Researcher: The target is a (2Fe-2S) ferredoxin domain-containing protein from Bradyrhizobium.

Target sequence: MALPSIVRPRRAAPVLVCRKCLKRSDDPKAFRKAIKHALRPEDDRGSGPREKPARIVMTSCFGLCPKRAVVVTGGVRAQRGEYVLVSDTQDIPGALALLRDDQNKSS

Starting nanobody: QVQLVESGGGLVQAGGSLRLSCAASRYLSDSYNVAWFRRAPGKEREFVAAIHLRRGNTYYADSVKGRFTISRDHAKNTVSLQMNSLRPEDTAVYYCAIQDRDIIVIGARIFTYWGQGTRVTVSA

Structure prediction before any mutation:
């Protein structure tokens, strides 16, 4: 009896961004650019295989209606129903780190 | 360690209003974010509203948007939830909670300190 297989791509878990929140933000183009920039690989220093950067996936509303923030989630936080509210593009690196940091608790 | 105390709950007819307050046992600096959650009988806690104390940004669940307003009273160092146009489905125990983060993360497991809750009952 064959069991279903699991495939693990060499790409980081997607970053989910609320489309409506982004469209209503002060500068949607700057926000998109900042996320894309923050997802780019760092300079190679130690060399070794690198994971492909996460893709940005635009989603429908998560049921939150922030006036001046973009709702972002991904990875383990999305599985837990946890949402990061990003009100300023300079918060984007910290917000992306929050999507990754929680994964280190388990093993 | 911070203790939170909710007040203002009670019984109200549908269409009515209530104002909940959240007071802390210690000074609430601008580094905190405050949220209201609620739990109806037989259900899990759900997010209601949040405020970023330093930035003033407010956030609402779709189910309460336009009816509920979260605000901060700087003089009293309290956070309030004004609940208007109440419906029977708003019946729940309401909890305030705080997190010490500059970037708000919404999720029940994220908040560090919780009040014991105040009961709101909305009769038909």
């Amino acid at each position: 009896m064959a069991l279903p297989s699991i495939v693990r791509p060499r790409r980081a878990a997607p970053v989910l961004v609320c489309r409506k929140c982004l469209k209503r933000s002060d500068d949607p183009k700057a926000f998109r650019k900042a996320i894309k920039h923050a997802l780019r690989p760092e300079d190679d220093r130690g060399s070794g295989p690198r994971e492909k950067p996460a893709r940005i996936v635009m989603t429908s509303c998560f049921g939150l209606c922030p006036k001046r923030a973009v709702v972002v989630t991904g990875g383990v936080r999305a599985q837990r129903g946890e949402y990061v509210l990003v009100s300023d593009t300079q918060d984007i690196p910290g917000a992306l780190a929050l999507l990754r940091d929680d994964q280190n608790k388990s093993s | 360690q911070v203790q939170l105390v909710e007040s203002g709950g009670g019984l109200v007819q549908a269409g009515g209003s209530l104002r909940l307050s959240c007071a802390a046992s210690r000074y609430l600096s601008d580094s905190y974010n405050v949220a209201w959650f609620r739990r109806a009988p037989g259900k899990e806690r759900e997010f209601v509203a949040a405020i970023h104390l330093r930035r003033g940004n407010t956030y609402y669940a779709d189910s309460v948007k336009g009816r509920f307003t979260i605000s901060r009273d700087h003089a009293k160092n309290t956070v309030s939830l004004q609940m208007n146009s109440l419906r029977p489905e708003d019946t729940a125990v309401y909890y305030c909670a705080i997190q010490d983060r500059d970037i708000i993360v919404i999720g029940a497991r994220i908040f560090t300190y919780w009040g014991q809750g105040t009961r709101v009952t909305v009769s038909a």

Modeller: The structures and binding effects are computed rather than measured, and may be mistaken.

Researcher: Numbering sequentially along each chain, what do the binder mutations R55F and Y59R do?

Modeller: Computed binding goes down sharply. In CDR2, Arg55 forms a salt bridge with target Asp91 and a hydrogen bond with Ser87, while Tyr59 rests against target Pro66, Ala69 and Leu85. The variant has no reliable pose, but phenylalanine cannot make those polar bonds, and arginine probably suits the nonpolar patch poorly.

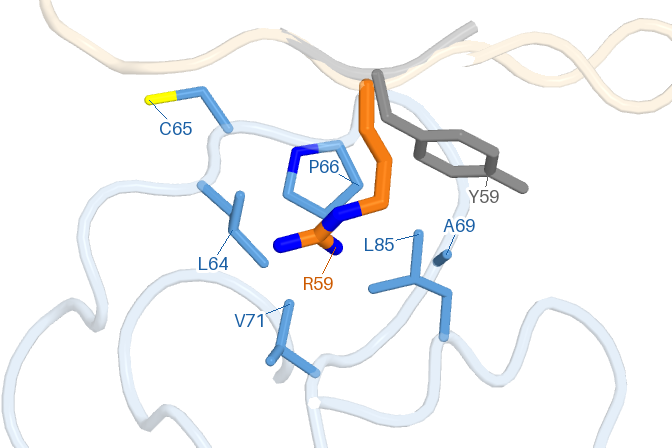
Y59R overlaid on the starting pose near target Pro66, Ala69 and Leu85, with the old side chain gray, the new one orange and target residues blue. Dashes in these pictures mark polar contacts in a single prediction; the text counts only contacts that most of the models share.

Researcher: What about I106F in CDR3?

Modeller: It is predicted to bind worse than the start. Ile106 pairs its backbone with target Tyr83 and lays its side chain against Leu85. A rigid ring may disturb that pairing, though its placement is uncertain.

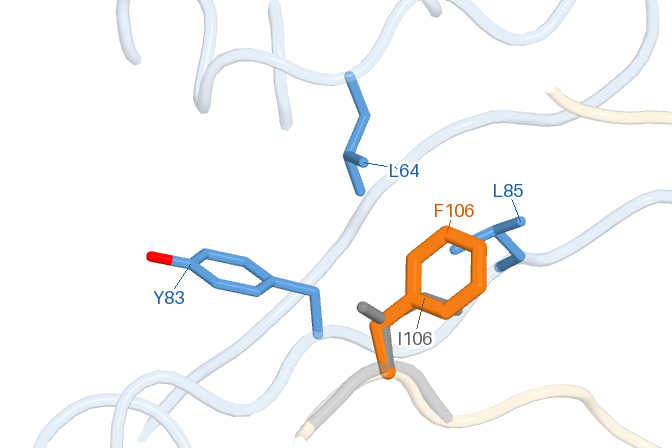
I106F beside target Leu64, Tyr83 and Leu85.

Researcher: And R55D with I103V?

Modeller: Computed binding goes far down. Aspartate would face target Asp91 with a like charge, where arginine offers an opposite one. Binder Ile103 covers target helix residues Asp91, Gly94, Ala95 and Leu98, and the shorter valine may cover less. Neither mutation is isolated, and the new contacts are unclear.

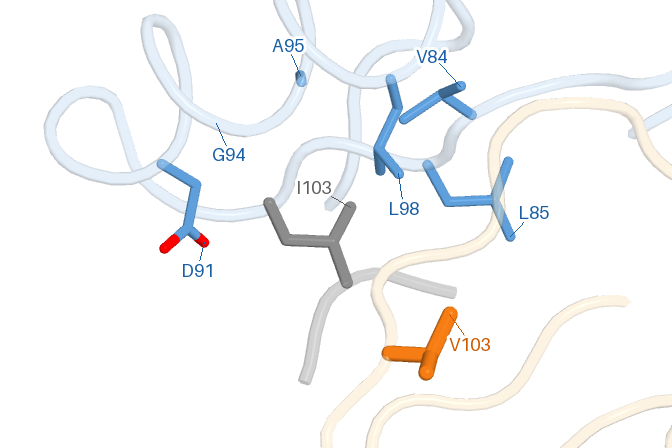
I103V overlaid on the starting pose near target Asp91, Gly94, Ala95 and Leu98.

Researcher: How does D102S fare?

Modeller: This variant is predicted to bind worse. Binder Asp102 lies near the like-charged target Asp91, whereas serine makes no lasting contact. Elsewhere, binder Asp100 gains a salt bridge to target Lys105, and the binder's Arg109 backbone bonds to target Asn104. These changes look favorable and do not explain the loss.

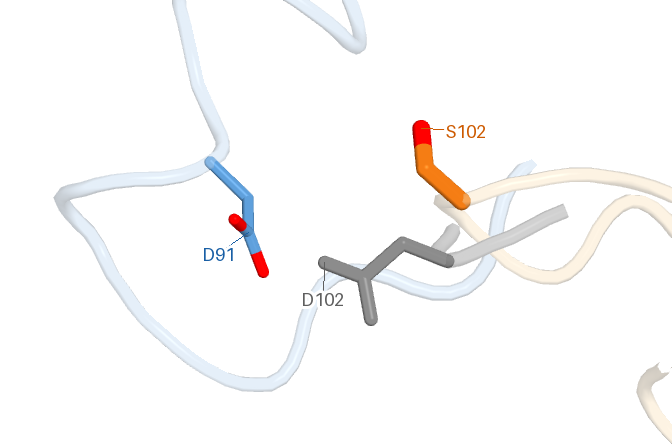
D102S beside target Asp91.

Researcher: What happens with R101E and I110A?

Modeller: Computed binding goes down steeply, and no dependable pose emerges. Binder Arg101 sits near target Arg77, and binder Ile110 leans on target Glu82. Glutamate might be expected to ease the repulsion, while alanine offers less packing surface, so simple charge matching does not account for the result.

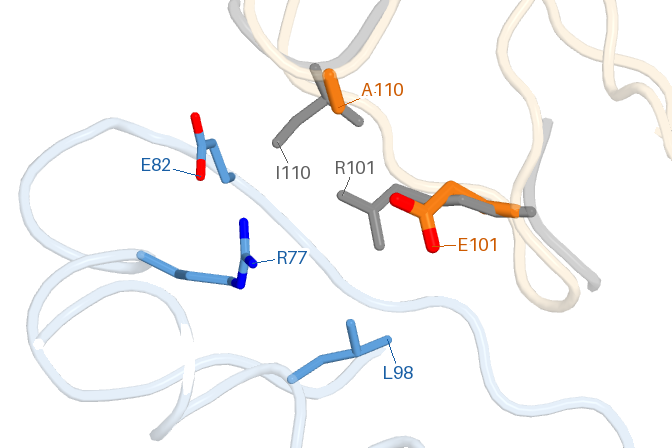
R101E and I110A overlaid on the starting pose near target Arg77, Glu82 and Leu98.

Researcher: And I104L together with I106F?

Modeller: The pair is predicted to bind worse, as I106F is alone. Binder Ile104 meets target Leu85 through both a backbone hydrogen bond and packing. Leucine branches differently and might alter that fit, but the pose is unsettled and no separate cost can be assigned to it.

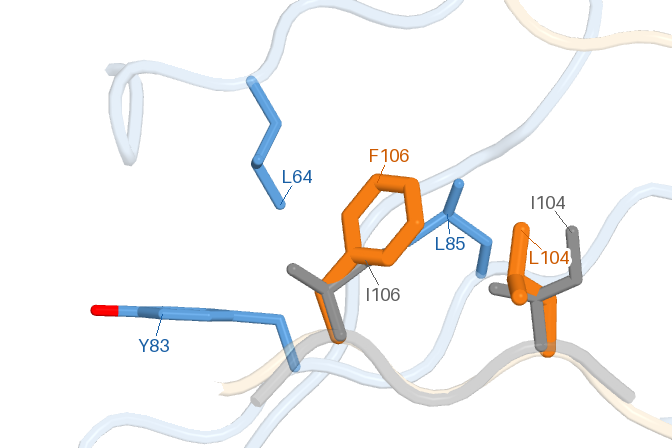
I104L and I106F beside target Leu64, Tyr83 and Leu85.

Researcher: What do Y59I and R109K give?

Modeller: Computed binding goes down a long way, without a trustworthy pose. Isoleucine lacks the flat ring that Tyr59 sets against target Pro66, Ala69 and Leu85. Lysine keeps the charge of Arg109 but may lose its packing against target Arg80. Either could contribute.

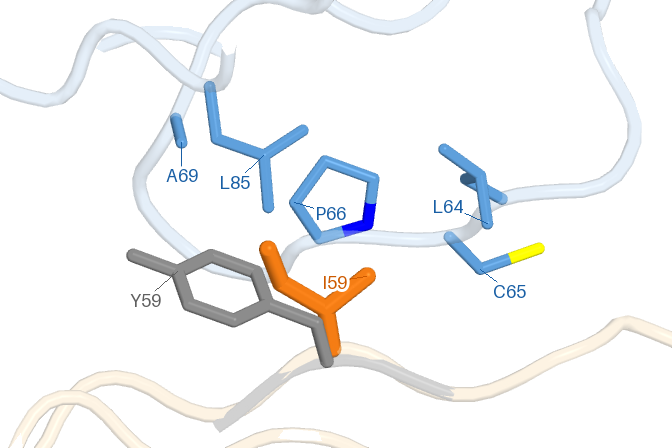
Y59I overlaid on the starting pose near target Pro66, Ala69 and Leu85.

Researcher: How about I103Y with I110L?

Modeller: That variant is predicted to bind much worse. Tyrosine may be too large for the spot Ile103 fills against target Gly94 and Ala95, and leucine reshapes the side chain that meets target Glu82. With the complex unresolved, crowding is only an inference.

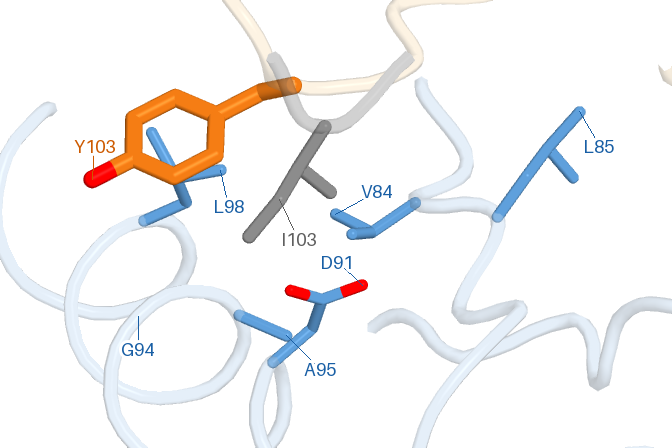
I103Y overlaid on the starting pose near target Gly94, Ala95 and Leu98.

Researcher: And Y59G with V105M?

Modeller: Computed binding goes down heavily. Glycine removes the side chain covering target Pro66, Ala69 and Leu85, while methionine lengthens the one touching target Val84. Neither can be placed reliably. Every variant replacing Tyr59 fares badly, which suggests the ring matters, though each carries a second mutation.

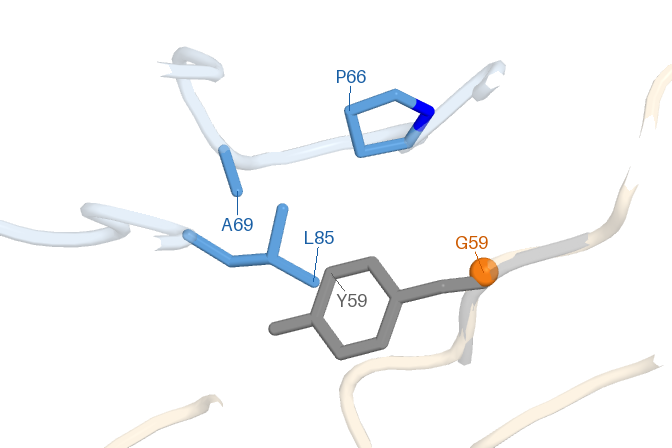
Y59G overlaid on the starting pose near target Pro66, Ala69 and Leu85.

Researcher: What about R101G with I110A?

Modeller: Computed binding goes up, and this becomes the current lead. Gly101 makes no stable contact and removes a positive charge near target Arg77. Ala110 only grazes target Arg77 and Glu82, and binder Val105 now rests against that arginine. The R101E variant also carries I110A, so glycine is favored over glutamate here, but the gain over the start belongs to the pair.

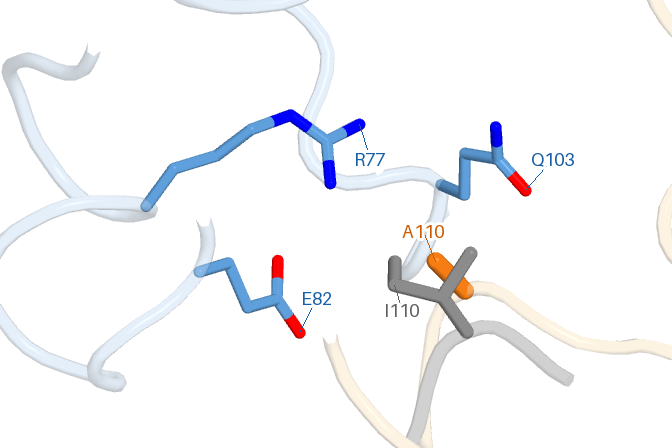
I110A beside target Arg77, Glu82 and Gln103.

Researcher: On that lead, what does G107D do?

Modeller: It is predicted to bind far worse. Binder Gly107 just brushes target Glu82. The new arrangement is uncertain, but aspartate would bring bulk and negative charge beside that glutamate, and could restrict the loop's backbone.

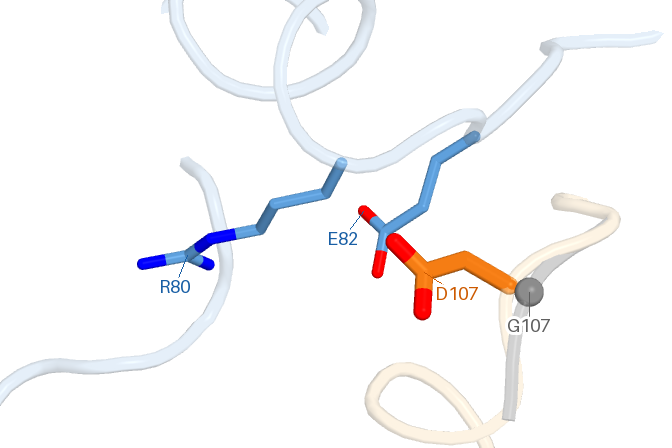
G107D overlaid on the lead's pose near target Arg80 and Glu82.

Researcher: And R109E with A110Q?

Modeller: Computed binding goes down sharply. Gln110 hydrogen-bonds to target Arg77 and Glu82, which alanine hardly reaches, and binder Asn57 gains a bond to target Ser87. However, position 109 trades a like-charge neighbor, target Arg80, for another, Glu82. That repulsion, or the cost of burying polar groups, may outweigh the added bonds.

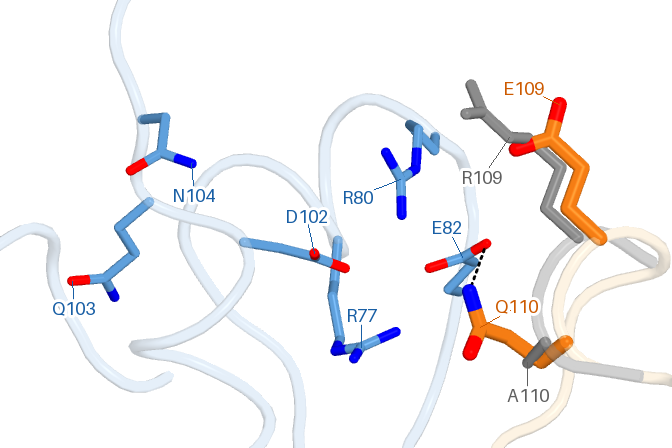
R109E and A110Q beside target Arg77, Arg80 and Glu82.

Researcher: How does V105Y fare?

Modeller: It is predicted to bind much worse than the current lead. Val105 sits against target Arg77, between binder residues 104 and 106, which pair with the target backbone. Tyrosine yields no clear pose, and its bulk plausibly pushes this stretch away.

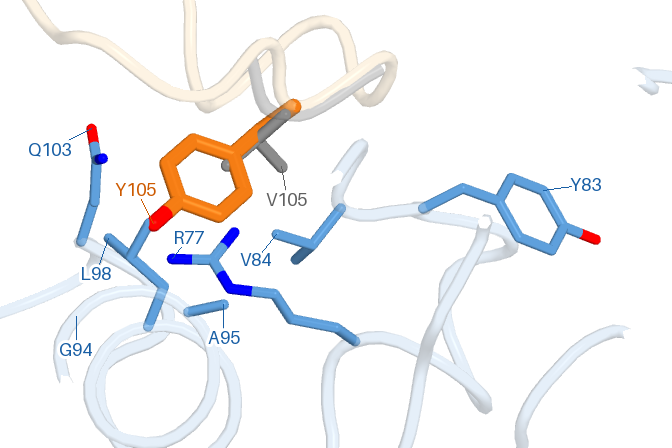
V105Y overlaid on the lead's pose near target Arg77, Val84 and Leu98.

Researcher: What about R109S?

Modeller: Computed binding is about unchanged, so the current lead stays. Serine removes the positive charge near target Arg80 and hydrogen-bonds to target Glu82. Arginine appears dispensable here, although the new bond brings no evident gain.

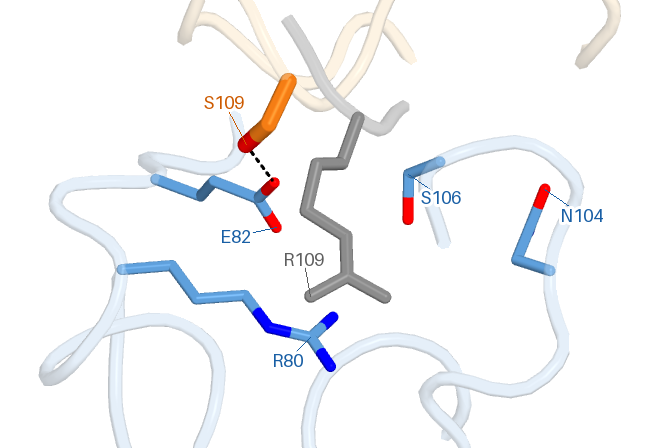
R109S beside target Arg80, Glu82, Asn104 and Ser106.

Researcher: And D100P combined with R109S?

Modeller: Again computed binding holds roughly level, and neither mutation is kept. Ser109 makes the same bond to target Glu82. Neither aspartate nor proline at binder position 100 consistently touches the target, which may explain the tolerance.

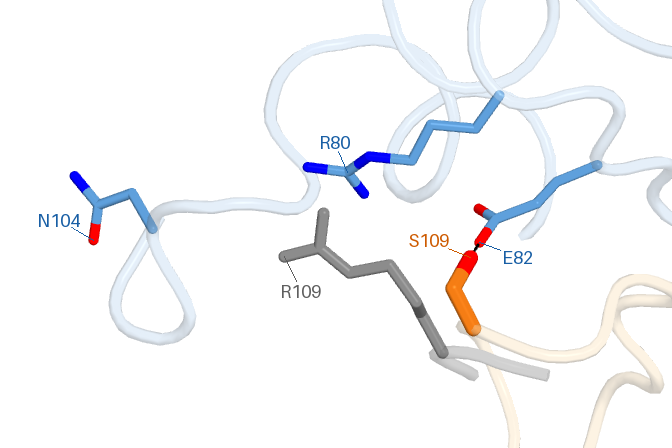
R109S beside target Arg80, Glu82 and Asn104.

Researcher: What do R55Y and V105Y do together?

Modeller: They send computed binding far down and leave the pose in doubt. Tyr55 cannot replace arginine's salt bridge to target Asp91. But V105Y, next to target Arg77, causes a large loss alone, so this says little about position 55.

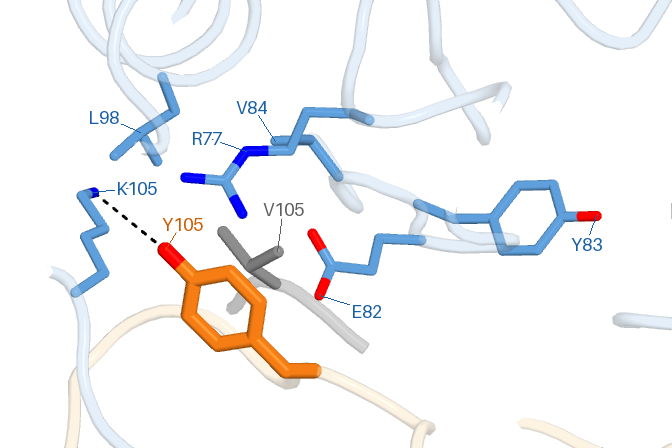
V105Y beside target Arg77, Glu82, Tyr83 and Val84.

Researcher: How about N57S with G101R?

Modeller: This variant is predicted to bind better and becomes the current lead, retaining Ala110. Asn57 lightly touches target Ser87, while serine has no steady partner. Unlike glycine, the restored Arg101 hydrogen-bonds to the backbone of target Gln103 and Asn104, perhaps offsetting its closeness to target Arg77. Binder Val105 also gains packing against target Glu82. Either mutation could supply the benefit.

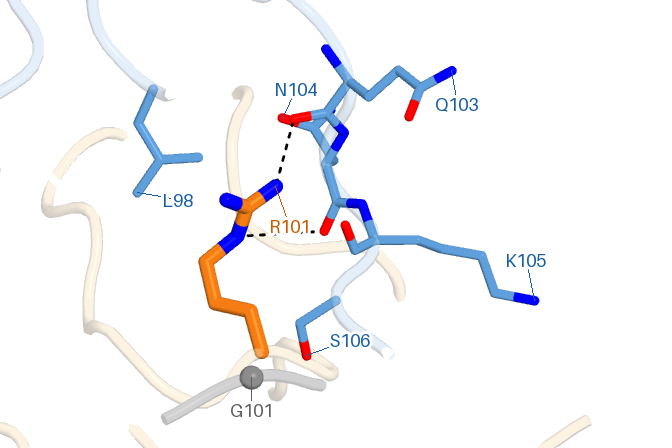
G101R beside target Leu98, Gln103 and Asn104.

Researcher: And H52Q?

Modeller: Computed binding goes up, making this the current lead. In CDR2, His52 has no persistent contact, and glutamine only skims target Ser87. Elsewhere, binder Thr112 bonds to the backbone of target Lys105 and rests on Ser106, binder Tyr113 meets target Ser107, and Val105 loses its packing on target Glu82. The effect may be indirect, since the local contact explains little.

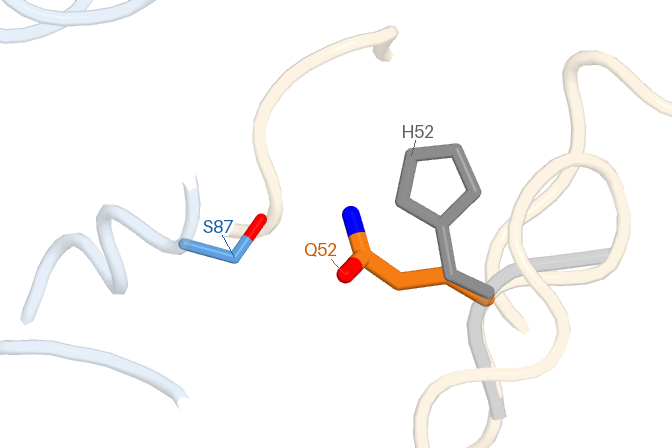
H52Q beside target Ser87.

Researcher: Which design comes out best overall?

Modeller: The one carrying H52Q, N57S and I110A, which is predicted to bind far better than the start and has a confidently modelled interface.

Its sequence: QVQLVESGGGLVQAGGSLRLSCAASRYLSDSYNVAWFRRAPGKEREFVAAIQLRRGSTYYADSVKGRFTISRDHAKNTVSLQMNSLRPEDTAVYYCAIQDRDIIVIGARAFTYWGQGTRVTVSA

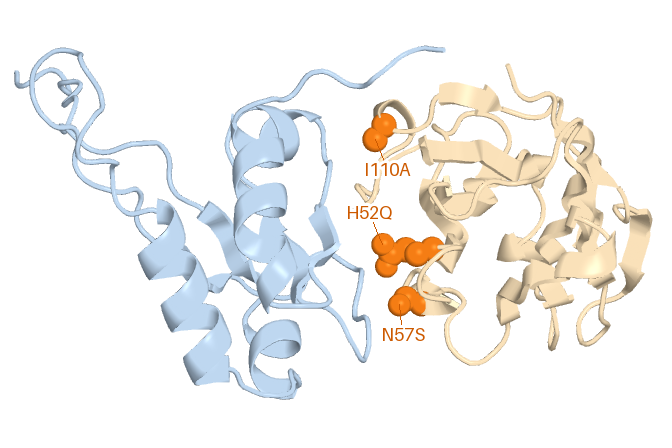
The final complex, with the target pale blue, the binder pale orange and the side chains changed by H52Q, N57S and I110A as orange spheres.

Researcher: What does this target want from a binder?

Modeller: The predictions favor a CDR3 stretch of branched, nonpolar side chains. Ile103 fits against the target helix around Gly94 and Ala95, while Ile104 and Ile106 pair with the backbone of target Leu85 and Tyr83. In CDR2, they favor a positive Arg55 for target Asp91 and Ser87, and an aromatic Tyr59 over target Pro66, Ala69 and Leu85, although the evidence for positions 55, 59, 103 and 104 comes from paired mutations.

Framework Phe47 and Asp62 meet target Leu64 and Gly63, and binder Arg101, Thr112 and Tyr113 engage the target's C-terminal tail. The preferred combination has glutamine at 52 and small residues at 57 and 110, while position 109 tolerates serine.

The predictions argue against aromatic bulk at binder positions 105 and 106, glutamate at 101, aspartate at 107 and serine at 102. Removing a nearby like charge or adding a hydrogen bond does not reliably raise computed binding on this surface.